# Minibinder substitutions against a ribosomal-protein-alanine N-acetyltransferase

The target was a ribosomal-protein-alanine N-acetyltransferase from an unclassified member of the Acidobacteriota, possibly a single domain of the full protein.

Target sequence: MTAPPEVAIRAGGSEDLAALVRLEGLAFTPPWNSAQLASYLALPTSRTWLLSGGTPSRTLAYALFQVVAGEAELLRVGCDPGHRRRGLGRRLLAEALETLAAAGAERCFLDVAAGNHAALALYRSLGFRETGRRPGYYPSGETALLFTRESRTAR

The site took in a helical stretch around target Gln36 and Ser39, nonpolar residues such as Leu43, Pro44 and Val68, a strand surface bearing Glu71, Glu73 and Asp111, and loops containing Ala69, Glu106 and Tyr137. The 93-residue minibinder met it with helices 1 and 4 and a C-terminal loop.

Starting binder: MSKNPLFRLLYYISEVEFNYKPGELKEFKERVKEFFKKLDQEEFLEKFEEIFDEVMKNEKDFEKQREKLAEEMFKLYREFKWKKGWTLNDNPR

Co-folded model of the target and the binder:
């Protein structure tokens, strides 16, 4: 196997606001706005992960978590649409989840639209399992699934 | 600071976990209540007050009090997000 493509994964912070605003606008309709992202980044419980690559290097994917009392939640994950299907989101989340678990996170939760089959497959591949569902959760009326991943240190 | 109730709740959870000193939790309780009273969130207020009072009654160590408050408030955050349709989006529709 060849080495992975040249990408770098790191924890982020308030200095990354501009990159997050750009990627959020590319990845979502509607995006979180700049004020929401800034408010998130200012929280001591926030954990931001960034993946960068290319020439010149730029941010290609991000994941926004929060961690409280050993419980993590994945709030948002986005990838530059021109770089989808390269496994960048999976690589980013795998490293983030391992790091959070090593730091004491006993489990991680997320909500995902039931019709987002690509995201469901991604999350299942990372050890998430469906633990709940709520019809009509999204403004569209679509069902949300609650997914949970247990750390091997959770018990 | 965002006026979104979930973002504000995350702020309060973060604040109680990291920023309060012994003797300050009564003031914290009133600040949380004041914010959510302005939003007419009676169900949240009732649950929050019950949680706060129970923690203060059952736990006497300050560090454990604030850790337990953060944990219980995070459960409340999850409950209102998941069951009551609160959202982190400033433009929930």

All structures, and all gains or losses in binding, were computed rather than measured. Each candidate was made from and compared with the incumbent, the best design up to that point.

## 1. E71R

Binder Glu71, in helix 4, rested against target Ala69. The computed result for E71R was tighter binding. The arginine hydrogen-bonded to the Ala69 backbone and formed salt bridges with target Glu71 and Glu106, despite lying near target Arg107. Removing a negative charge beside these glutamates probably helped. E71R was carried forward.

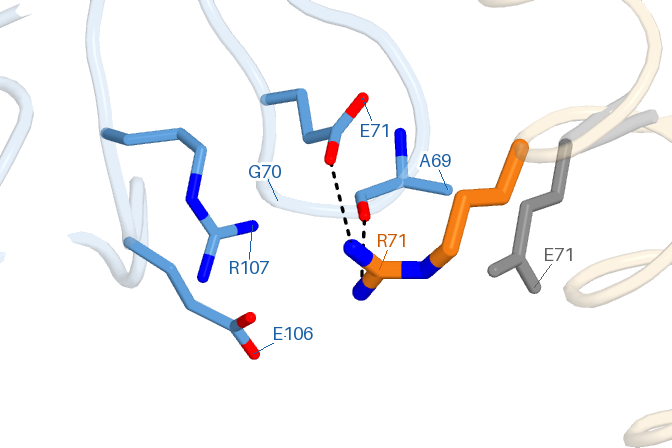
E71R near target Ala69, Glu71, Glu106 and Arg107, with the old side chain gray, the new one orange and target residues blue. Here and below, any dashes link polar atoms that lie close in one sampled model; the text follows the consensus of the predictions, so the two can differ.

## 2. N91E

Binder Asn91, in the C-terminal loop, touched target Pro30. Predicted affinity was maintained after N91E. The glutamate found no steady partner, suggesting that the Pro30 contact mattered little. The incumbent stayed.

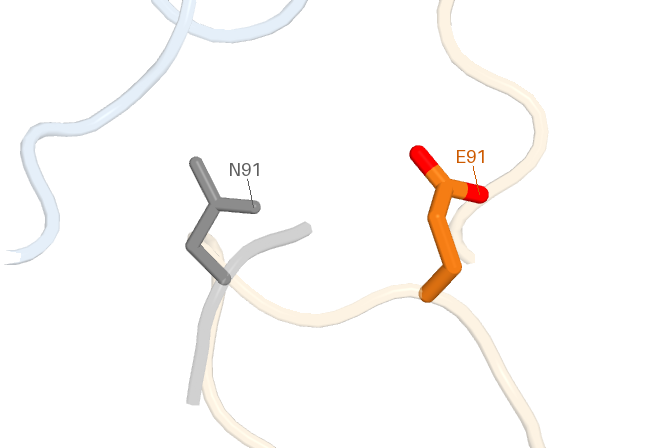
N91E, with the old binder laid onto the new pose and no target residue close enough to draw.

## 3. R71L

Binder Arg71 held its salt bridges and its hydrogen bond to target Ala69. Per the model, R71L probably left recognition of the target intact. Leucine gave up those polar contacts but still packed against target Ala69 and Glu71, so shedding the original acid may have mattered more than gaining a base. Arg71 was retained.

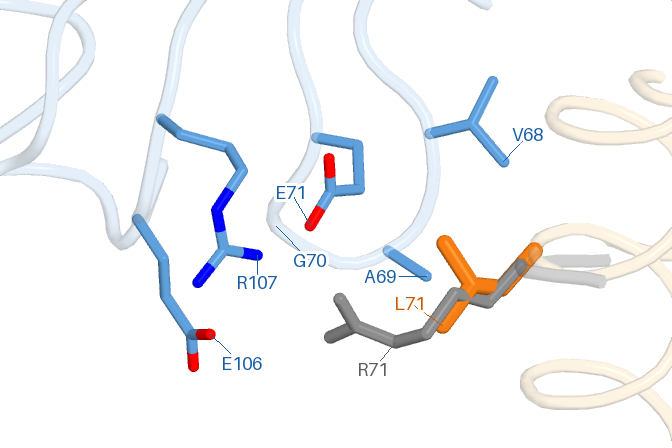
R71L beside target Ala69, Glu71, Glu106 and Arg107.

## 4. S14R

Binder Ser14, in helix 1, sat against target Pro44. The S14R variant was expected to bind far more weakly than the incumbent. Arginine still touched Pro44, but binder Phe18 lost that contact and binder Arg71 stopped packing against target Ala69. The long side chain probably lacked room and disturbed the fit. Ser14 stayed.

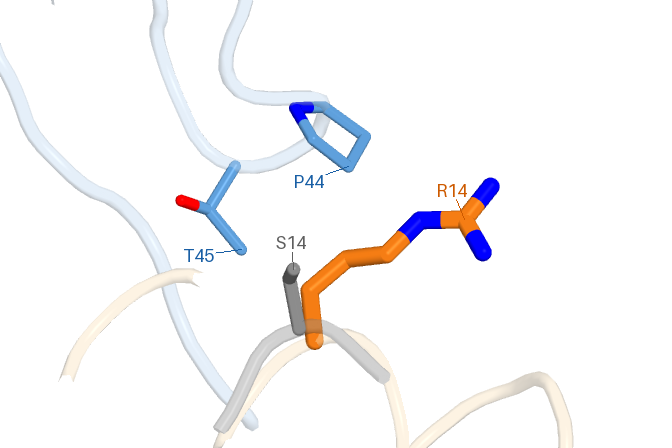
S14R beside target Pro44 and Thr45.

## 5. I13V

Binder Ile13, in helix 1, packed against target Val68. Binding was computed to be essentially unaltered by I13V. Valine reached the same partner, so isoleucine's extra carbon seemed dispensable. The incumbent was kept.

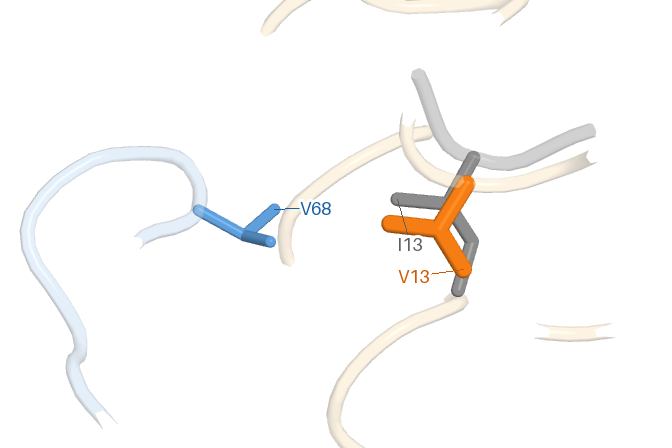
I13V beside target Val68.

## 6. W82Y

Binder Trp82, in helix 4, lay against target Asp111, Arg134, Tyr137, Ala144 and Leu146, with a backbone hydrogen bond to Arg134. Predicted affinity increased after W82Y. Tyrosine lost that bond and the Ala144 contact, but kept the other packing and hydrogen-bonded to Asp111. A ring with a hydroxyl probably suited this partly polar pocket better. W82Y joined E71R in the incumbent.

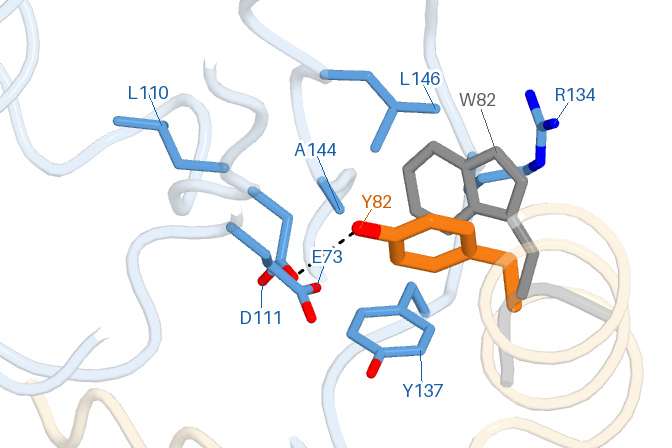
W82Y among target Asp111, Arg134, Tyr137, Ala144 and Leu146.

## 7. T87Q

Binder Thr87, in the C-terminal loop, leaned on target Tyr137. Per the model, T87Q probably impaired recognition. Glutamine kept the packing and hydrogen-bonded to the Tyr137 backbone, but binder Trp86 lost its own bond to that residue, and binder Glu17 left target Val68. The new bond may not have offset those losses. The candidate was set aside.

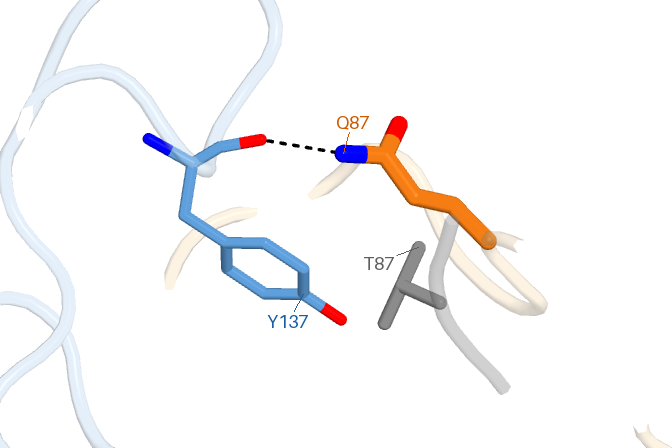
T87Q beside target Tyr137.

## 8. R71F, G85L and L88T

Binder Arg71 engaged target Ala69, Glu71 and Glu106. In the binder's loop, Gly85 grazed target Tyr137, while Leu88 packed against target Trp32 and Leu75. With R71F, G85L and L88T together, expected binding was far weaker than the incumbent's. Phenylalanine kept only the packing, and neither Leu85 nor Thr88 made steady contact. Losing the loop's hydrophobic anchor was a plausible cause, but no substitution was tested alone. None was kept.

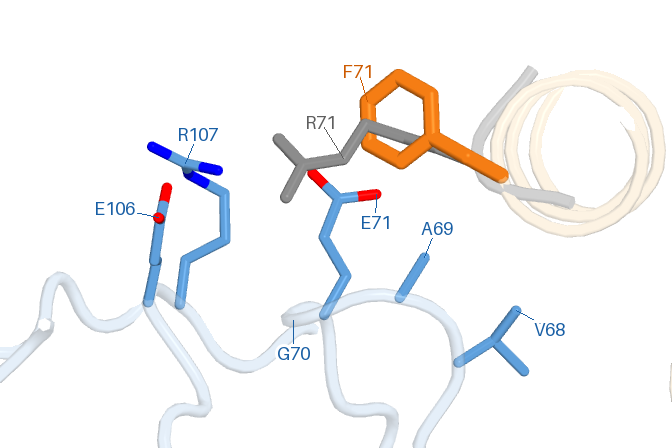
R71F near target Ala69, Glu71, Glu106 and Arg107.

## 9. K37R

Binder Lys37, in helix 2, had no steady contact with the target. The calculation for K37R gave about the same binding. Arginine made no lasting contact either, consistent with a conservative change outside the interface. Lys37 remained.

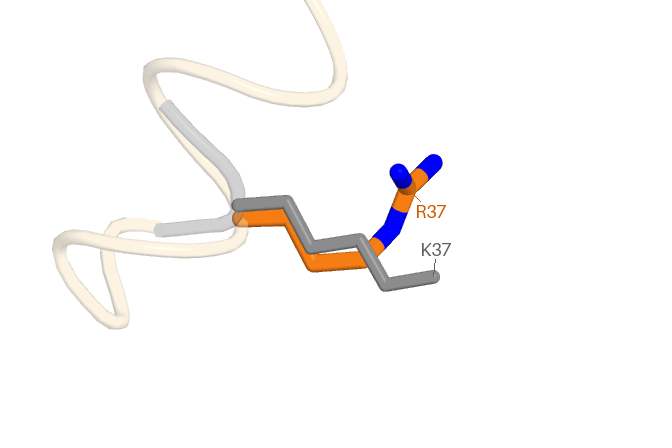
K37R, with no target residue close enough to draw.

## 10. E67V, R71Y and T87L

Binder Glu67, in helix 4, only brushed target Ala69, Arg71 bonded to target Ala69 and Glu106, and Thr87 touched target Tyr137. Predicted affinity fell sharply after E67V, R71Y and T87L. Valine added no real contact, tyrosine packed without arginine's polar bonds, and leucine lost Tyr137. Binder Tyr77 also lost its hydrogen bond to target Glu73. The blame could not be divided among the substitutions, and all were dropped.

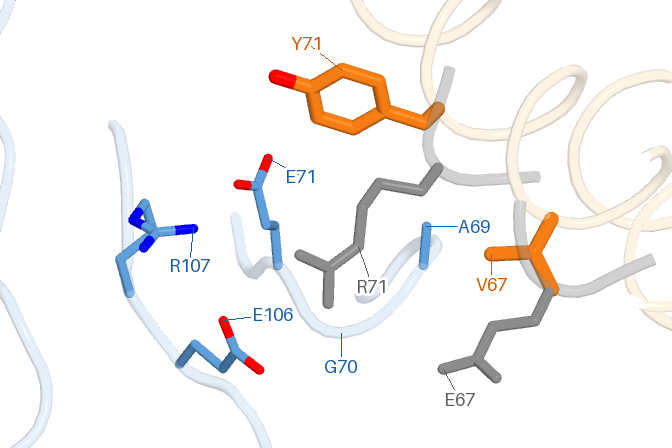
R71Y and E67V near target Ala69, Glu71, Glu106 and Arg107.

## 11. F7R, E67Y and T87Q

Binder Phe7, in helix 1, packed against target Trp32, Ser39, Tyr40 and Leu43. Binder Glu67 skimmed target Ala69, and Thr87 rested on target Tyr137. Per the model, F7R, E67Y and T87Q together probably enhanced recognition.

Arg7 gave up Trp32 and Tyr40 but hydrogen-bonded to the side chain and backbone of Ser39. Tyr67 packed against Ala69 and hydrogen-bonded to its backbone, while Gln87 simply packed against Tyr137. Because T87Q alone had been unfavorable, the gain more likely came from the other substitutions or from the combination. All three were carried forward.

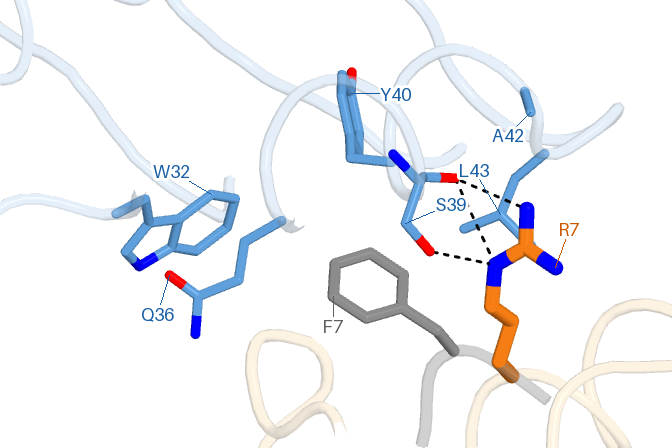
F7R near target Trp32, Ser39, Tyr40 and Leu43.

## 12. K37R

Binder Lys37 still had no steady target partner in the new incumbent. Binding of the K37R variant was expected to be on par with the incumbent's. Arginine again stayed out of the interface, and although binder Arg7 lost its bond to the side chain of target Ser39, this had no evident cost. The substitution was not adopted.

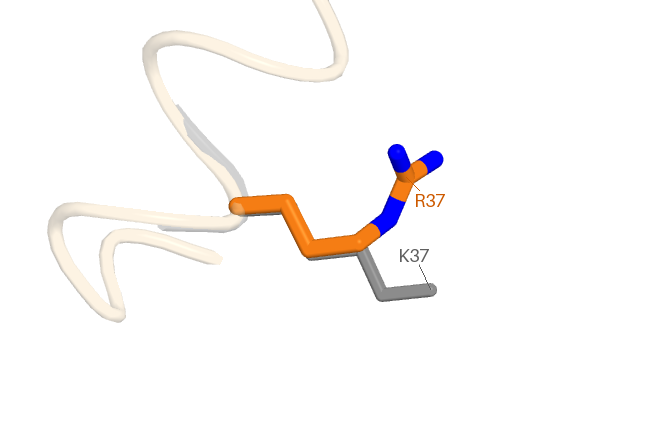
K37R, with no target residue near enough to be shown.

## 13. F44Y

Binder Phe44, in helix 3, made no lasting contact with the target. Computed binding was much the same with F44Y. The tyrosine likewise found no target partner, which probably explained the lack of effect. Phe44 stayed.

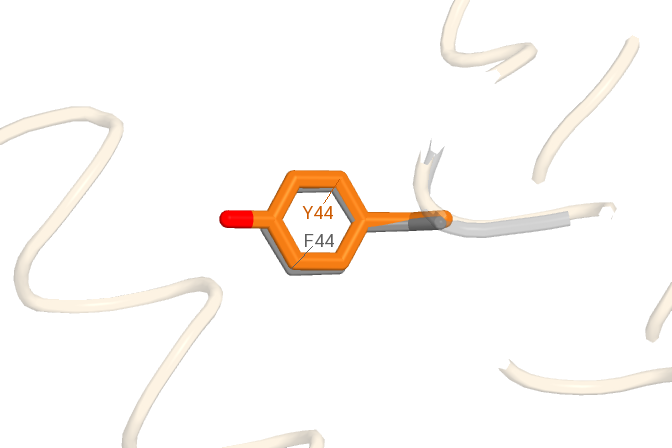
F44Y, with no target residue close enough to draw.

## 14. R71H

Binder Arg71 formed salt bridges with target Glu71 and Glu106 and hydrogen-bonded to the Ala69 backbone. Predicted affinity decreased after R71H. Histidine kept the packing and hydrogen-bonded to target Glu71, but lost arginine's other bonds. Since leucine had been tolerated in an earlier incumbent, lost charge alone was an incomplete explanation, and the rigid ring may have fitted less well. Arg71 was retained.

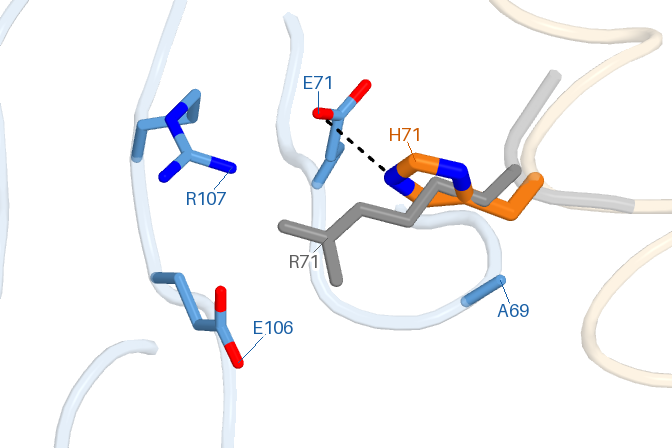
R71H beside target Ala69, Glu71, Glu106 and Arg107.

## 15. Y67A

Binder Tyr67 packed against target Ala69 and hydrogen-bonded to its backbone. Per the model, Y67A probably impaired recognition severely. Alanine hardly reached Ala69, and binder Arg7, Trp86 and Leu88 also lost contacts. This suggested that the tyrosine helped to seat the whole binder, and it was kept.

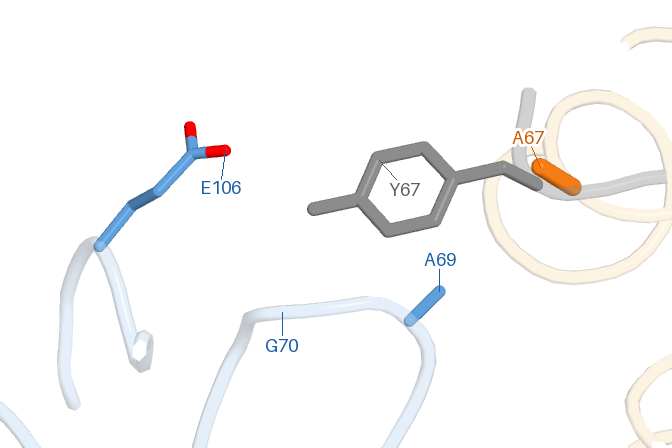
Y67A near target Ala69, Gly70 and Glu106.

## 16. F74L

Binder Phe74, in helix 4, packed against target Val68 and Glu71. The F74L variant was expected to bind far more weakly than the incumbent. Leucine touched the same residues, so local contacts did not explain the drop. Binder Arg7 and Leu10 both lost target Leu43, hinting that the larger ring supported the placement of helix 1. Phe74 remained.

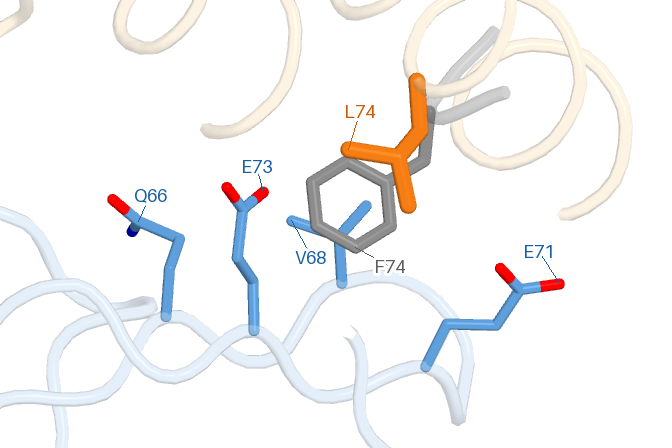
F74L among target Gln66, Val68, Glu71 and Glu73.

## Final design

The best design was candidate 11, carrying F7R, E67Y, E71R, W82Y and T87Q. It was predicted to bind far better than the starting binder, with a confidently modelled interface.

Final binder: MSKNPLRRLLYYISEVEFNYKPGELKEFKERVKEFFKKLDQEEFLEKFEEIFDEVMKNEKDFEKQRYKLAREMFKLYREFKYKKGWQLNDNPR

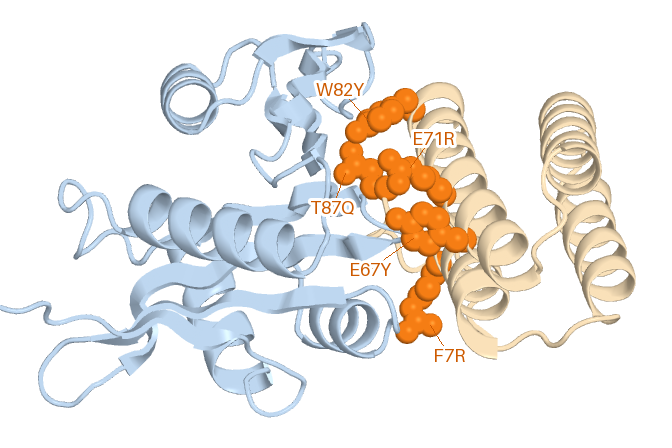
The final complex, with the target pale blue, the binder pale orange and side chains that differ from the start as orange spheres.

## What the predictions favor

On binder helix 4, the predictions favored tyrosine at 67 against target Ala69, phenylalanine at 74 over target Val68, and tyrosine at 82 bonding to target Asp111. Position 71 suited arginine, with leucine comparable where tested. Binder Arg78 and Lys81 also paired with the target's acidic strand surface, though neither was varied.

On binder helix 1, the models favored a small residue at 14 against target Pro44 and accepted isoleucine or valine at 13. Arg7 and the loop's Gln87 were supported only as part of a combination, and the value of a hydrophobic residue at 88 was suggested but never isolated. The substitutions at binder positions 37, 44 and 91 made little difference.

The predictions argued against a long side chain at binder position 14, against shrinking the aromatics at 67 and 74, and against glutamate or histidine at 71. Larger rings at 71 were also suspect, although they were tried only alongside other substitutions.